Refining a nanobody against a PaaI family thioesterase, step by step

The target is a PaaI family thioesterase from Sphingomonadaceae, and the sequence used here may be one domain of it. Enzymes of this family typically cleave thioester bonds, such as those linking acyl groups to coenzyme A.

Target sequence: MIVRLDPDGRARTRMFPERRHTNLADNLHGGTILSLIDVSLFSCSRMFGLIEAGTSVTLDLSVQFLGAGKADQPLDAVAELLKETRRLLFLRGLVEQDGEAIAAYSGTIRKPTAR

The binder is a nanobody, a single antibody domain that usually reaches its target through three loops, CDR1, CDR2 and CDR3. Numbering here is sequential along each chain, not an antibody scheme.

Starting nanobody: QVQLQESGGGLVQAGGSLRLSCAASGNIDNIISMGWYRQAPGKERELVAGIRVVGSTKYADSVKGRFTISRDNAKNTVYLQMNSLKPEDTAVYYCAVRQFTDTETGKKKRYWGQGTQVTVSS

A model of the two together, with the target as the first chain:
């Protein structure tokens, strides 16, 4: 996977799905989409500089599947920070492929305890 | 790789105001934060104000309430509005960015502008 901070303040997590990630109809499995989303929540929080050490915990994740994803094309999860509190990060994102929305999501991360 | 261009320094009387600008160009992806540091003669360089890519800000205690950092994403420019200036604010002010050099390993580096002199007279 490749992670980037865009200049507009969003973090982008990219994977390259392969045929093994598809169902019999050649669409990506929902589990593949969910795995990218789960990685995105952690990756973007780290790339935003909001978590450095320790273990973060996903407290809540909501996903809307909007369209079919395909193998052999880049698949991006693009996330932004909605709110930061002392202990929590509230994030939302969109899974995109070739200009199309594949899924929308929101999640809550509990920051690791500082030592 | 990232290029920083500072402007806005100068000589001002105590109680006055200045606005510093720093434009980032070249490789502007993977910028984690931008900010301002200052160094007075004989002292170590210290953080004045920072702004993370997600918009949150941090200030040195000595400047809280007097200085305001802001960012214009369209111009990739960070500003430091300095009000109620005091002689102890006299220093060279440096723009800095913190940026990932390798996103897979998480390696980061800070890059510096050339500095702009701010002199506050009594």
């Amino acid at each position: 996977m490749i992670v980037r901070l865009d200049p507009d303040g969003r973090a982008r997590t990219r994977m390259f799905p392969e045929r093994r990630h598809t169902n019999l109809a050649d669409n990506l499995h929902g589990g593949t989409i969910l795995s990218l989303i789960d990685v995105s929540l952690f990756s973007c929080s780290r790339m935003f500089g909001l978590i450095e050490a320790g273990t973060s915990v996903t407290l809540d994740l909501s996903v809307q599947f909007l369209g079919a994803g395909k193998a052999d094309q880049p698949l991006d999860a693009v996330a932004e920070l909605l709110k930061e509190t002392r202990r929590l990060l509230f994030l939302r994102g969109l899974v995109e492929q070739d200009g199309e929305a594949i899924a929308a999501y929101s999640g809550t991360i509990r920051k690791p305890t500082a030592r | 790789q990232v290029q920083l261009q500072e402007s806005g320094g100068g000589l001002v009387q105590a109680g006055g105001s200045l606005r510093l600008s720093c434009a980032a160009s070249g490789n502007i992806d993977n910028i984690i934060s931008m900010g301002w540091y200052r160094q007075a003669p004989g002292k170590e360089r210290e953080l004045v104000a920072g702004i993370r890519v997600v918009g949150s800000t941090k200030y040195a205690d000595s400047v809280k309430g007097r200085f305001t950092i802001s960012r214009d994403n369209a111009k990739n420019t960070v500003y430091l509005q300095m009000n109620s200036l005091k002689p102890e604010d006299t220093a060279v002010y440096y723009c800095a960015v913190r940026q990932f050099t390798d996103t897979e390993t998480g390696k980061k580096k800070r890059y510096w502008g050339q500095g702009t002199q701010v002199t506050v007279s009594s």

The site on the target combines an edge of strand, Val3 to Asp6, with a loop at Pro7 and Asp8, and a helix carrying Ser43, Arg46, Met47 and Phe48. Gly49, Leu50 and Leu81 complete it. Much of this surface is greasy, but Arg4 and Asp6 add charge, and the exposed backbone offers hydrogen-bonding groups.

In the starting model, the binder's CDR1 lies along the strand: Ile28 contacts the target's Pro7, while Asn30 hydrogen-bonds to Leu5 through both its backbone and its side chain. In CDR2, Val54 sits against Phe48 and Leu81, and Arg52 forms a salt bridge with Glu84. In CDR3, Phe100 covers Leu5 and Met47. Each step below alters the best design so far, called the incumbent. Structures and outcomes alike are computed by a prediction model, not measured, and may not reflect real binding.

Step 1 puts isoleucine in place of Val54, in CDR2. The modelled interface neither improves nor deteriorates appreciably, so the incumbent stays. Valine touches the target's Phe48 and Leu81. Isoleucine is just as nonpolar and slightly larger, but the model does not place it reliably, so the contacts do not explain the tie.

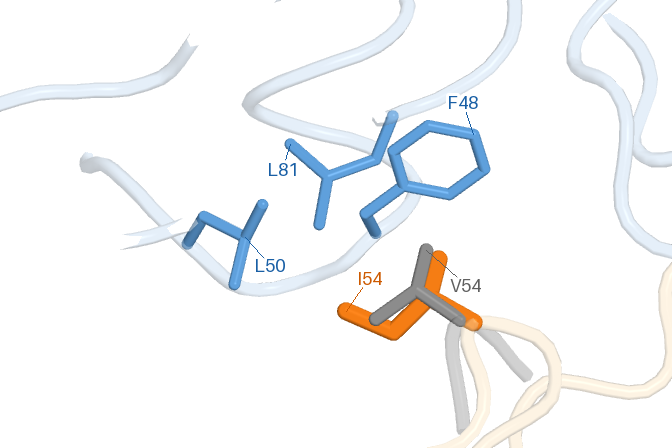
Isoleucine in place of the binder's Val54 (new side chain orange, old one gray), near the target's Phe48, Leu50 and Leu81 (blue). Only one of the repeated predictions is pictured each time, with dashes for its possible hydrogen bonds; the discussion ignores those that don't recur across predictions.

Step 2 puts tyrosine in place of Phe100, in CDR3. This variant ranks far higher and becomes the incumbent. Tyrosine keeps the aromatic contact with the target's Leu5 and Met47, and its side chain also hydrogen-bonds to the backbone of Arg46 and Met47. The added hydroxyl, which phenylalanine lacks, probably accounts for much of the predicted gain. Elsewhere, the binder's Asp29 now forms a salt bridge with the target's Arg4, and Val54 reaches Leu50.

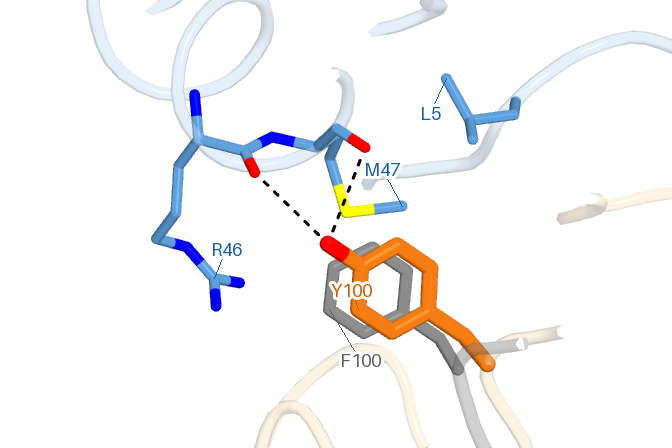
Tyrosine in place of the binder's Phe100, near the target's Leu5, Arg46 and Met47.

Step 3 puts valine in place of Ile31, in CDR1. The predicted effect is negative, and the incumbent is kept. Both side chains only graze the target's Leu5, so the direct contact says little. The changes lie nearby: Asp29 still touches Arg4 but loses its salt bridge, Val53 leaves Phe48, and Val54 leaves Leu50. Perhaps the smaller side chain supports the loops less well.

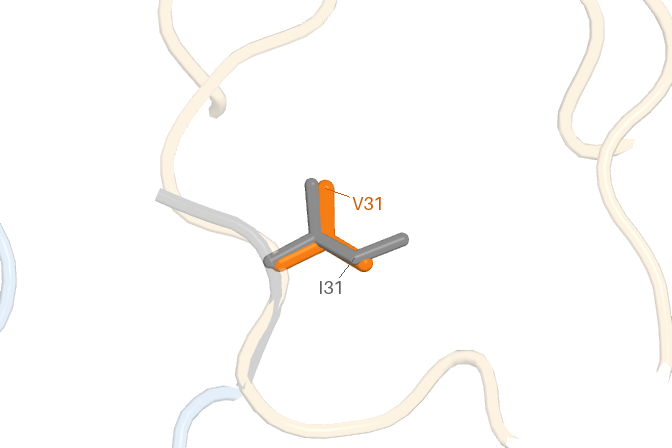
Valine in place of the binder's Ile31, with no target residue close enough to be drawn.

Step 4 puts aspartate in place of Asn30, in CDR1. Affinity is expected to fall sharply, so the mutation is dropped. Asn30 rests on the target's Arg4 and hydrogen-bonds to Leu5 through both backbone and side chain; Asp30 has no reliable position in the model. A negative charge might be expected to suit Arg4, but losing the neutral amide seems to cost more.

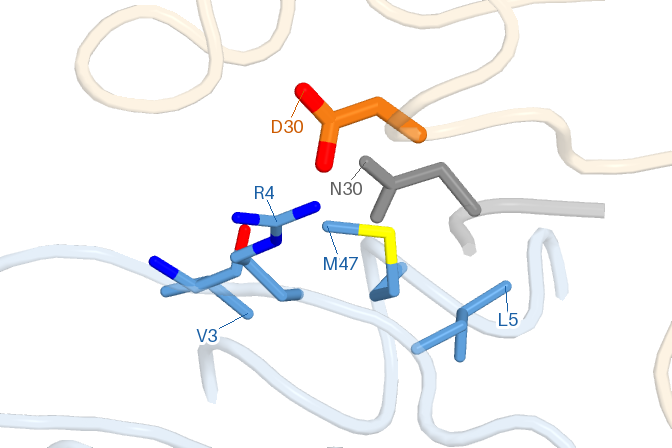
Aspartate in place of the binder's Asn30, near the target's Val3, Arg4, Leu5 and Met47.

Step 5 makes two mutations in CDR3: glycine in place of Tyr100 and glutamine in place of Gly106. The pair ranks far lower, and the incumbent remains. Glycine has no side chain with which to replace tyrosine's contacts with the target's Leu5 and Met47 or its hydrogen bonds to the helix backbone, a likely source of the loss. Gly106 has no steady contact to lose, and Gln106 is not placed confidently. The pairing leaves the two effects unseparated.

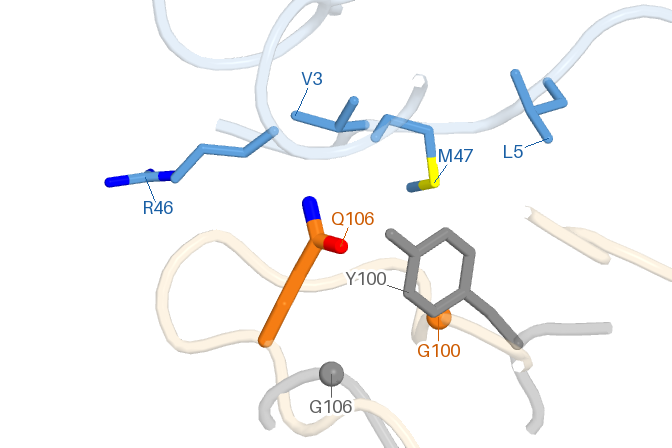
Glycine in place of the binder's Tyr100 and glutamine in place of Gly106, near the target's Val3, Leu5, Arg46 and Met47.

Step 6 puts leucine in place of Ile32, in CDR1. The modelled interface improves, and Leu32 is carried forward. Isoleucine merely brushes the target's Leu5, whereas leucine settles against Phe48. The two side chains are equally greasy but differently branched, so shape is the likelier reason. The binder's Asp29 also no longer sits close to the like-charged Asp6.

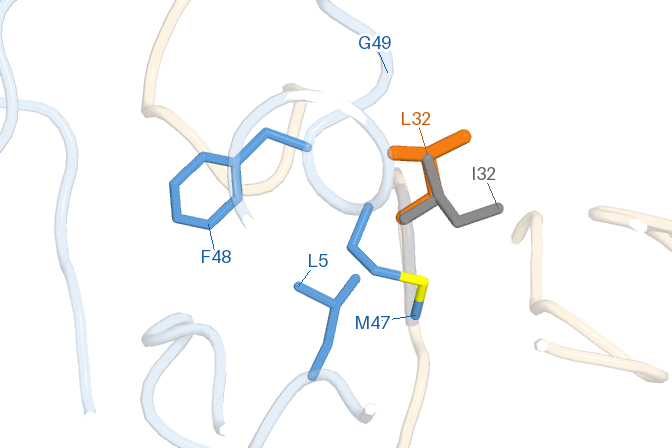
Leucine in place of the binder's Ile32, near the target's Leu5, Met47, Phe48 and Gly49.

Step 7 combines valine in place of Ile28, in CDR1, with leucine in place of Tyr100, in CDR3. Together they are expected to reduce affinity severely, and neither is kept. Ile28 contacts the target's Pro7, while Tyr100 covers Leu5 and Met47 and hydrogen-bonds to the helix backbone. Neither replacement is placed with confidence. Leucine cannot make tyrosine's side-chain hydrogen bonds, which may matter here, but the pair does not show how much each mutation contributes.

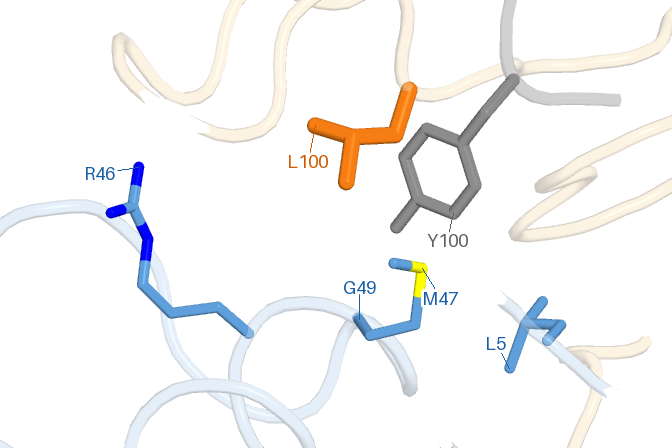
Leucine in place of the binder's Tyr100, near the target's Leu5, Arg46, Met47 and Gly49.

Step 8 puts phenylalanine in place of Leu32, in CDR1. The variant ranks far lower, so leucine stays. Phenylalanine gives up the contact with the target's Phe48 and only skims Leu5 and Met47, while Val54 loses Leu50. The bulkier ring may simply not fit the space that leucine fills.

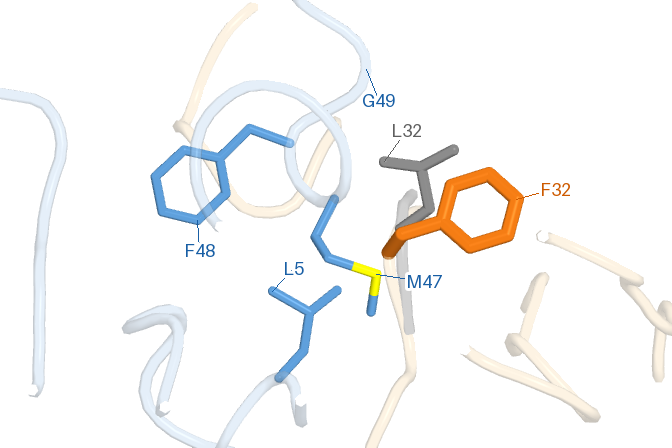
Phenylalanine in place of the binder's Leu32, near the target's Leu5, Met47, Phe48 and Gly49.

Step 9 puts asparagine in place of Val54, in CDR2. The modelled interface deteriorates greatly, and the incumbent stands. Val54 lies against three greasy target residues, Phe48, Leu50 and Leu81. Asparagine is similar in size but polar, a poor match for such surroundings, and the model finds no dependable position for it.

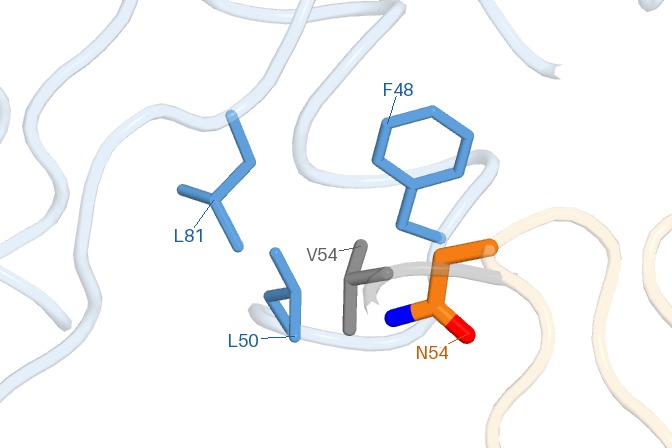
Asparagine in place of the binder's Val54, near the target's Phe48, Leu50 and Leu81.

Step 10 puts tyrosine in place of Gly106, in CDR3. The predicted effect is close to neutral, and the incumbent is retained. Glycine scarcely meets the target's Arg46; tyrosine lies against both Arg46 and Met47. Meanwhile, the hydrogen bond from Thr103's backbone to Arg46 disappears. That loss may offset the new contacts.

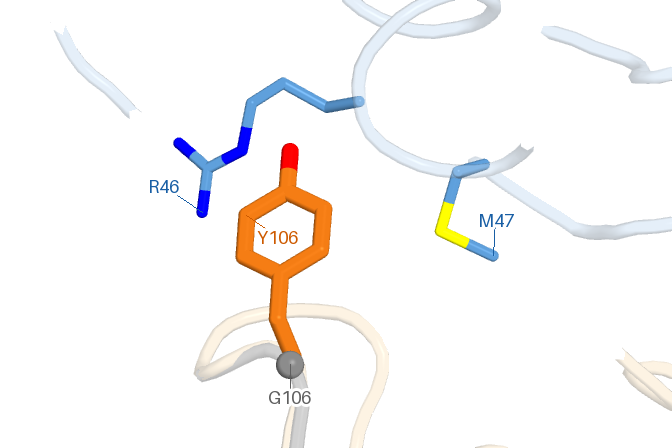
Tyrosine in place of the binder's Gly106, near the target's Arg46 and Met47.

Step 11 joins methionine in place of Arg52, in CDR2, with tyrosine in place of Gly106, in CDR3. The pair ranks higher, and both mutations enter the incumbent. Tyr106 again covers the target's Arg46 and Met47, and the Thr103 backbone hydrogen bond is again lost. Met52 gives up Arg52's salt bridge with Glu84 for a marginal touch on Phe48. Since tyrosine alone made little difference, methionine may help in this setting, but the contacts do not show how, and this step does not test it alone.

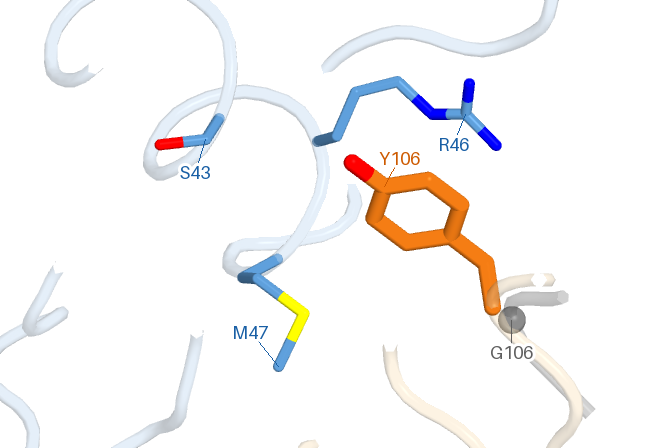
Tyrosine in place of the binder's Gly106, near the target's Ser43, Arg46 and Met47.

Step 12 puts leucine in place of Tyr100, in CDR3, this time as a single mutation. It is expected to reduce affinity greatly, so tyrosine stays. The leucine has no confident position, leaving the contacts with the target's Leu5 and Met47 and the hydrogen bonds to the helix backbone unreplaced. Being greasy is apparently not enough here.

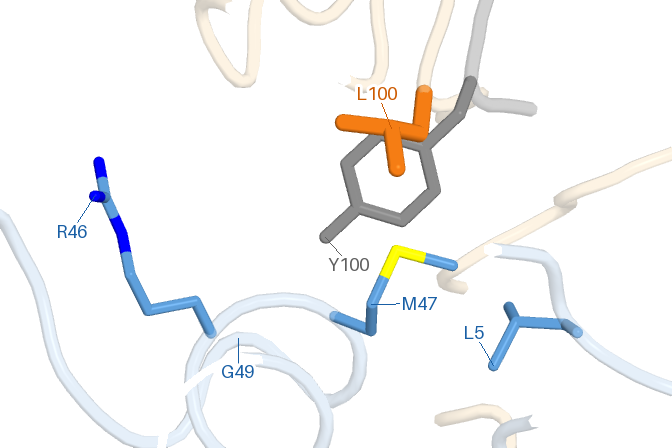
Leucine in place of the binder's Tyr100, near the target's Leu5, Arg46, Met47 and Gly49.

Step 13 puts leucine in place of Asn30, in CDR1. The variant ranks far lower and is set aside. Leucine still touches the target's Arg4, adds contact with Leu5 and keeps the backbone-to-backbone hydrogen bond. What it lacks is asparagine's side-chain hydrogen bond to Leu5's backbone, probably an important loss. Two other contacts also go: Asn73's hydrogen bond to the backbone of Asp8, and Thr103's packing against Val3.

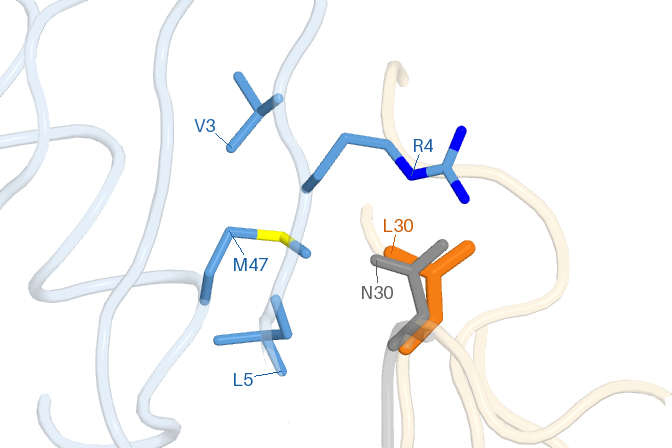
Leucine in place of the binder's Asn30, near the target's Val3, Arg4, Leu5 and Met47.

Step 14 places threonine at two positions, replacing Asp29 in CDR1 and Tyr100 in CDR3. The predicted effect is strongly negative, and the incumbent holds. Thr29 cannot form the salt bridge with the target's Arg4, and Thr100 retains contact only with Met47. Asn30 loses its backbone hydrogen bond with Leu5, and Ile28 leaves Pro7. New contacts, including Met52 with Gly49, do not compensate. Threonine's small size may be a handicap at position 100, but the two mutations cannot be judged separately.

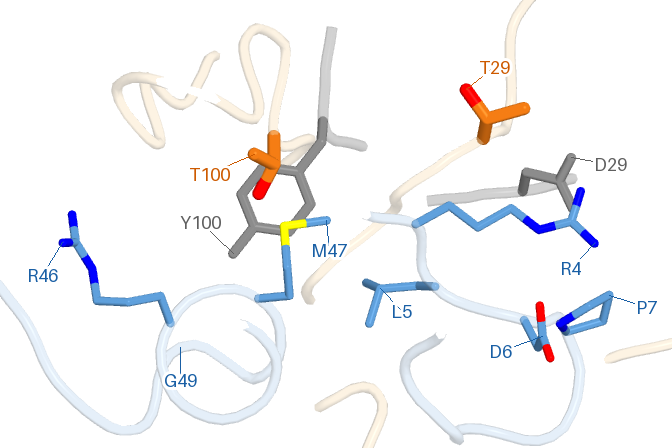
Threonine in place of the binder's Asp29 and Tyr100, near the target's Arg4, Leu5, Asp6, Pro7, Arg46, Met47 and Gly49.

Step 15 puts isoleucine in place of Tyr100, in CDR3. Again the modelled interface deteriorates greatly, and tyrosine remains. Isoleucine keeps contact with the target's Met47 but loses Leu5 and the hydrogen bonds to the helix backbone, which a purely nonpolar side chain cannot make. Asn30's backbone hydrogen bond with Leu5 also goes. A new salt bridge between the binder's Lys108 and the target's Glu52 does not make up for this.

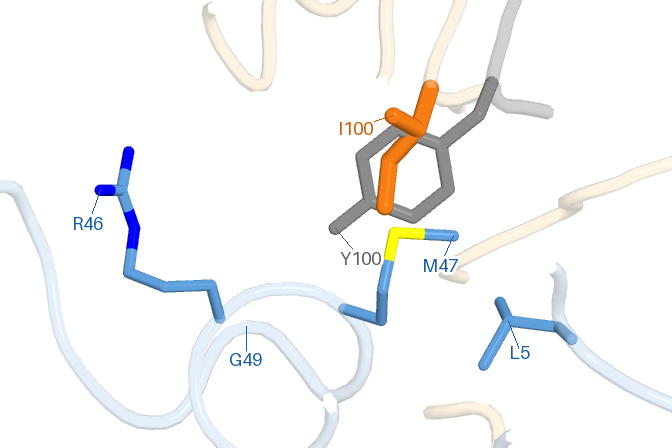
Isoleucine in place of the binder's Tyr100, near the target's Leu5, Arg46, Met47 and Gly49.

Step 16 puts arginine in place of Asn30, in CDR1. The variant ranks far lower, so asparagine is retained. Arg30 has no trustworthy position in the model, and asparagine's links to the target's Leu5 are not replaced. Placing a positive charge near the target's own Arg4 is also likely to be unfavorable.

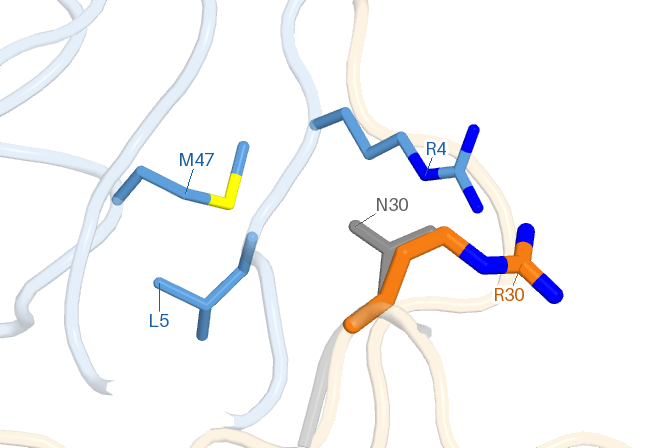
Arginine in place of the binder's Asn30, near the target's Arg4, Leu5 and Met47.

Step 17 puts methionine in place of Val54, in CDR2. It ranks lower, and valine is kept. Methionine touches the same target residues, Phe48, Leu50 and Leu81, so its direct contacts do not explain the decline. Leu32 and Val53 even gain contact with Leu5. However, Asp29 again comes close to the target's Asp6, and that like-charge pairing may contribute.

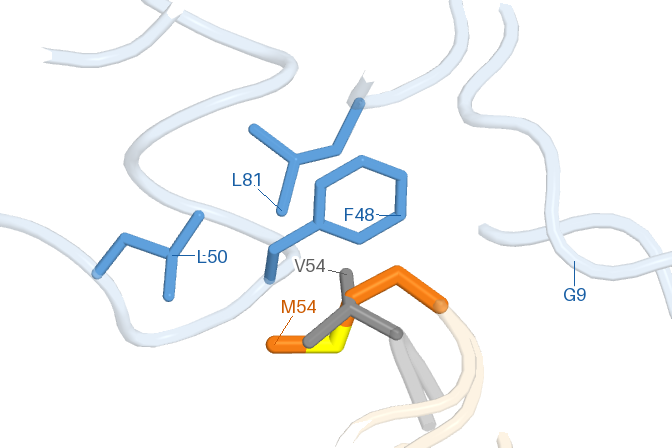
Methionine in place of the binder's Val54, near the target's Gly9, Phe48, Leu50 and Leu81.

Step 18 changes two CDR1 residues, with leucine in place of Ile28 and aspartate in place of Asn30. Affinity is expected to drop sharply, and the incumbent is unchanged. The whole binding pose shifts: Leu28 has no lasting contact, and Asp30 only grazes the target's Val3. Asn73's hydrogen bond to Asp8's backbone and Thr103's contact with Val3 vanish too. Aspartate alone was already strongly unfavorable in an earlier incumbent, so this pair says little about Leu28.

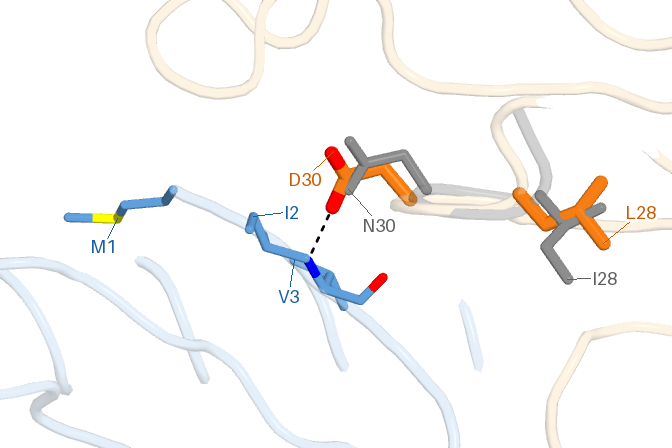
Aspartate in place of the binder's Asn30 and leucine in place of Ile28, with the old binder laid onto the new pose, near the target's Met1, Ile2 and Val3.

Step 19 puts histidine in place of Tyr106, in CDR3. The variant ranks far lower, and tyrosine stays. Tyr106 lies across the target's Arg46 and Met47; histidine, with a smaller and more polar ring, is not placed reliably. Its poorer match to Met47 may contribute, though the contacts do not explain so large a predicted loss.

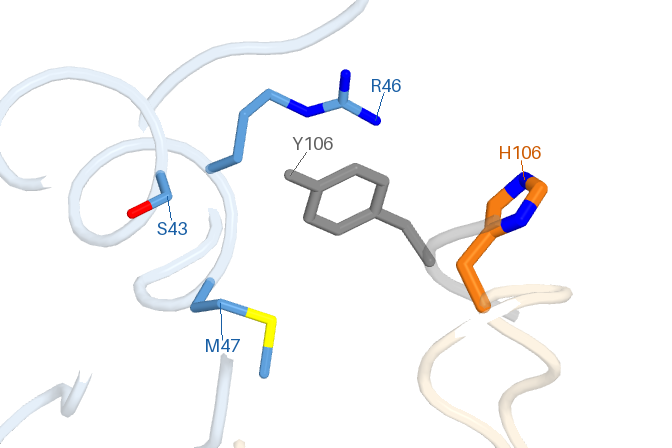
Histidine in place of the binder's Tyr106, laid onto the earlier design's pose, near the target's Ser43, Arg46 and Met47.

The best design is therefore the incumbent from step 11. It carries tyrosine at 100, leucine at 32, methionine at 52 and tyrosine at 106, and it ranks far higher than the start.

Final nanobody: QVQLQESGGGLVQAGGSLRLSCAASGNIDNILSMGWYRQAPGKERELVAGIMVVGSTKYADSVKGRFTISRDNAKNTVYLQMNSLKPEDTAVYYCAVRQYTDTETYKKKRYWGQGTQVTVSS

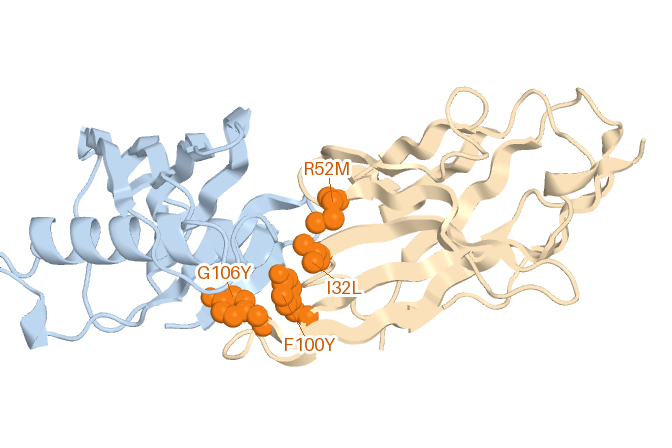
The whole final complex, with the target pale blue, the binder pale orange and the side chains that differ from the start shown as orange spheres.

For this target, the predictions favor a binder that combines greasy contacts with well-placed hydrogen bonds. Position 100 wants tyrosine: phenylalanine keeps the ring but ranks far lower without the hydroxyl, leucine and isoleucine fail as single changes, and glycine and threonine fail within pairs. Position 30 wants asparagine, with its neutral amide facing the target's strand; aspartate, arginine and leucine all rank far lower.

Around the target's Phe48, the predictions favor compact, nonpolar side chains. Valine suits position 54, where isoleucine is about equal, methionine is worse and asparagine is much worse. Leucine suits position 32, better than isoleucine and far better than phenylalanine. At position 31, isoleucine is preferred to valine.

Other lessons are less certain. Tyrosine at 106 is roughly neutral alone but far better than histidine in the final setting. Methionine at 52 is supported only alongside that tyrosine. Aspartate at 29 can pair with the target's Arg4, but its replacement was tried only together with a change at 100. Changes to Ile28 were likewise tried only in pairs. Asn73 and Thr103 add hydrogen bonds to the target's backbone in the final model, though neither was mutated. Overall, the predictions advise against losing the side-chain hydrogen bonds at 30 and 100, placing a polar group at 54, or forcing a bulky ring into position 32.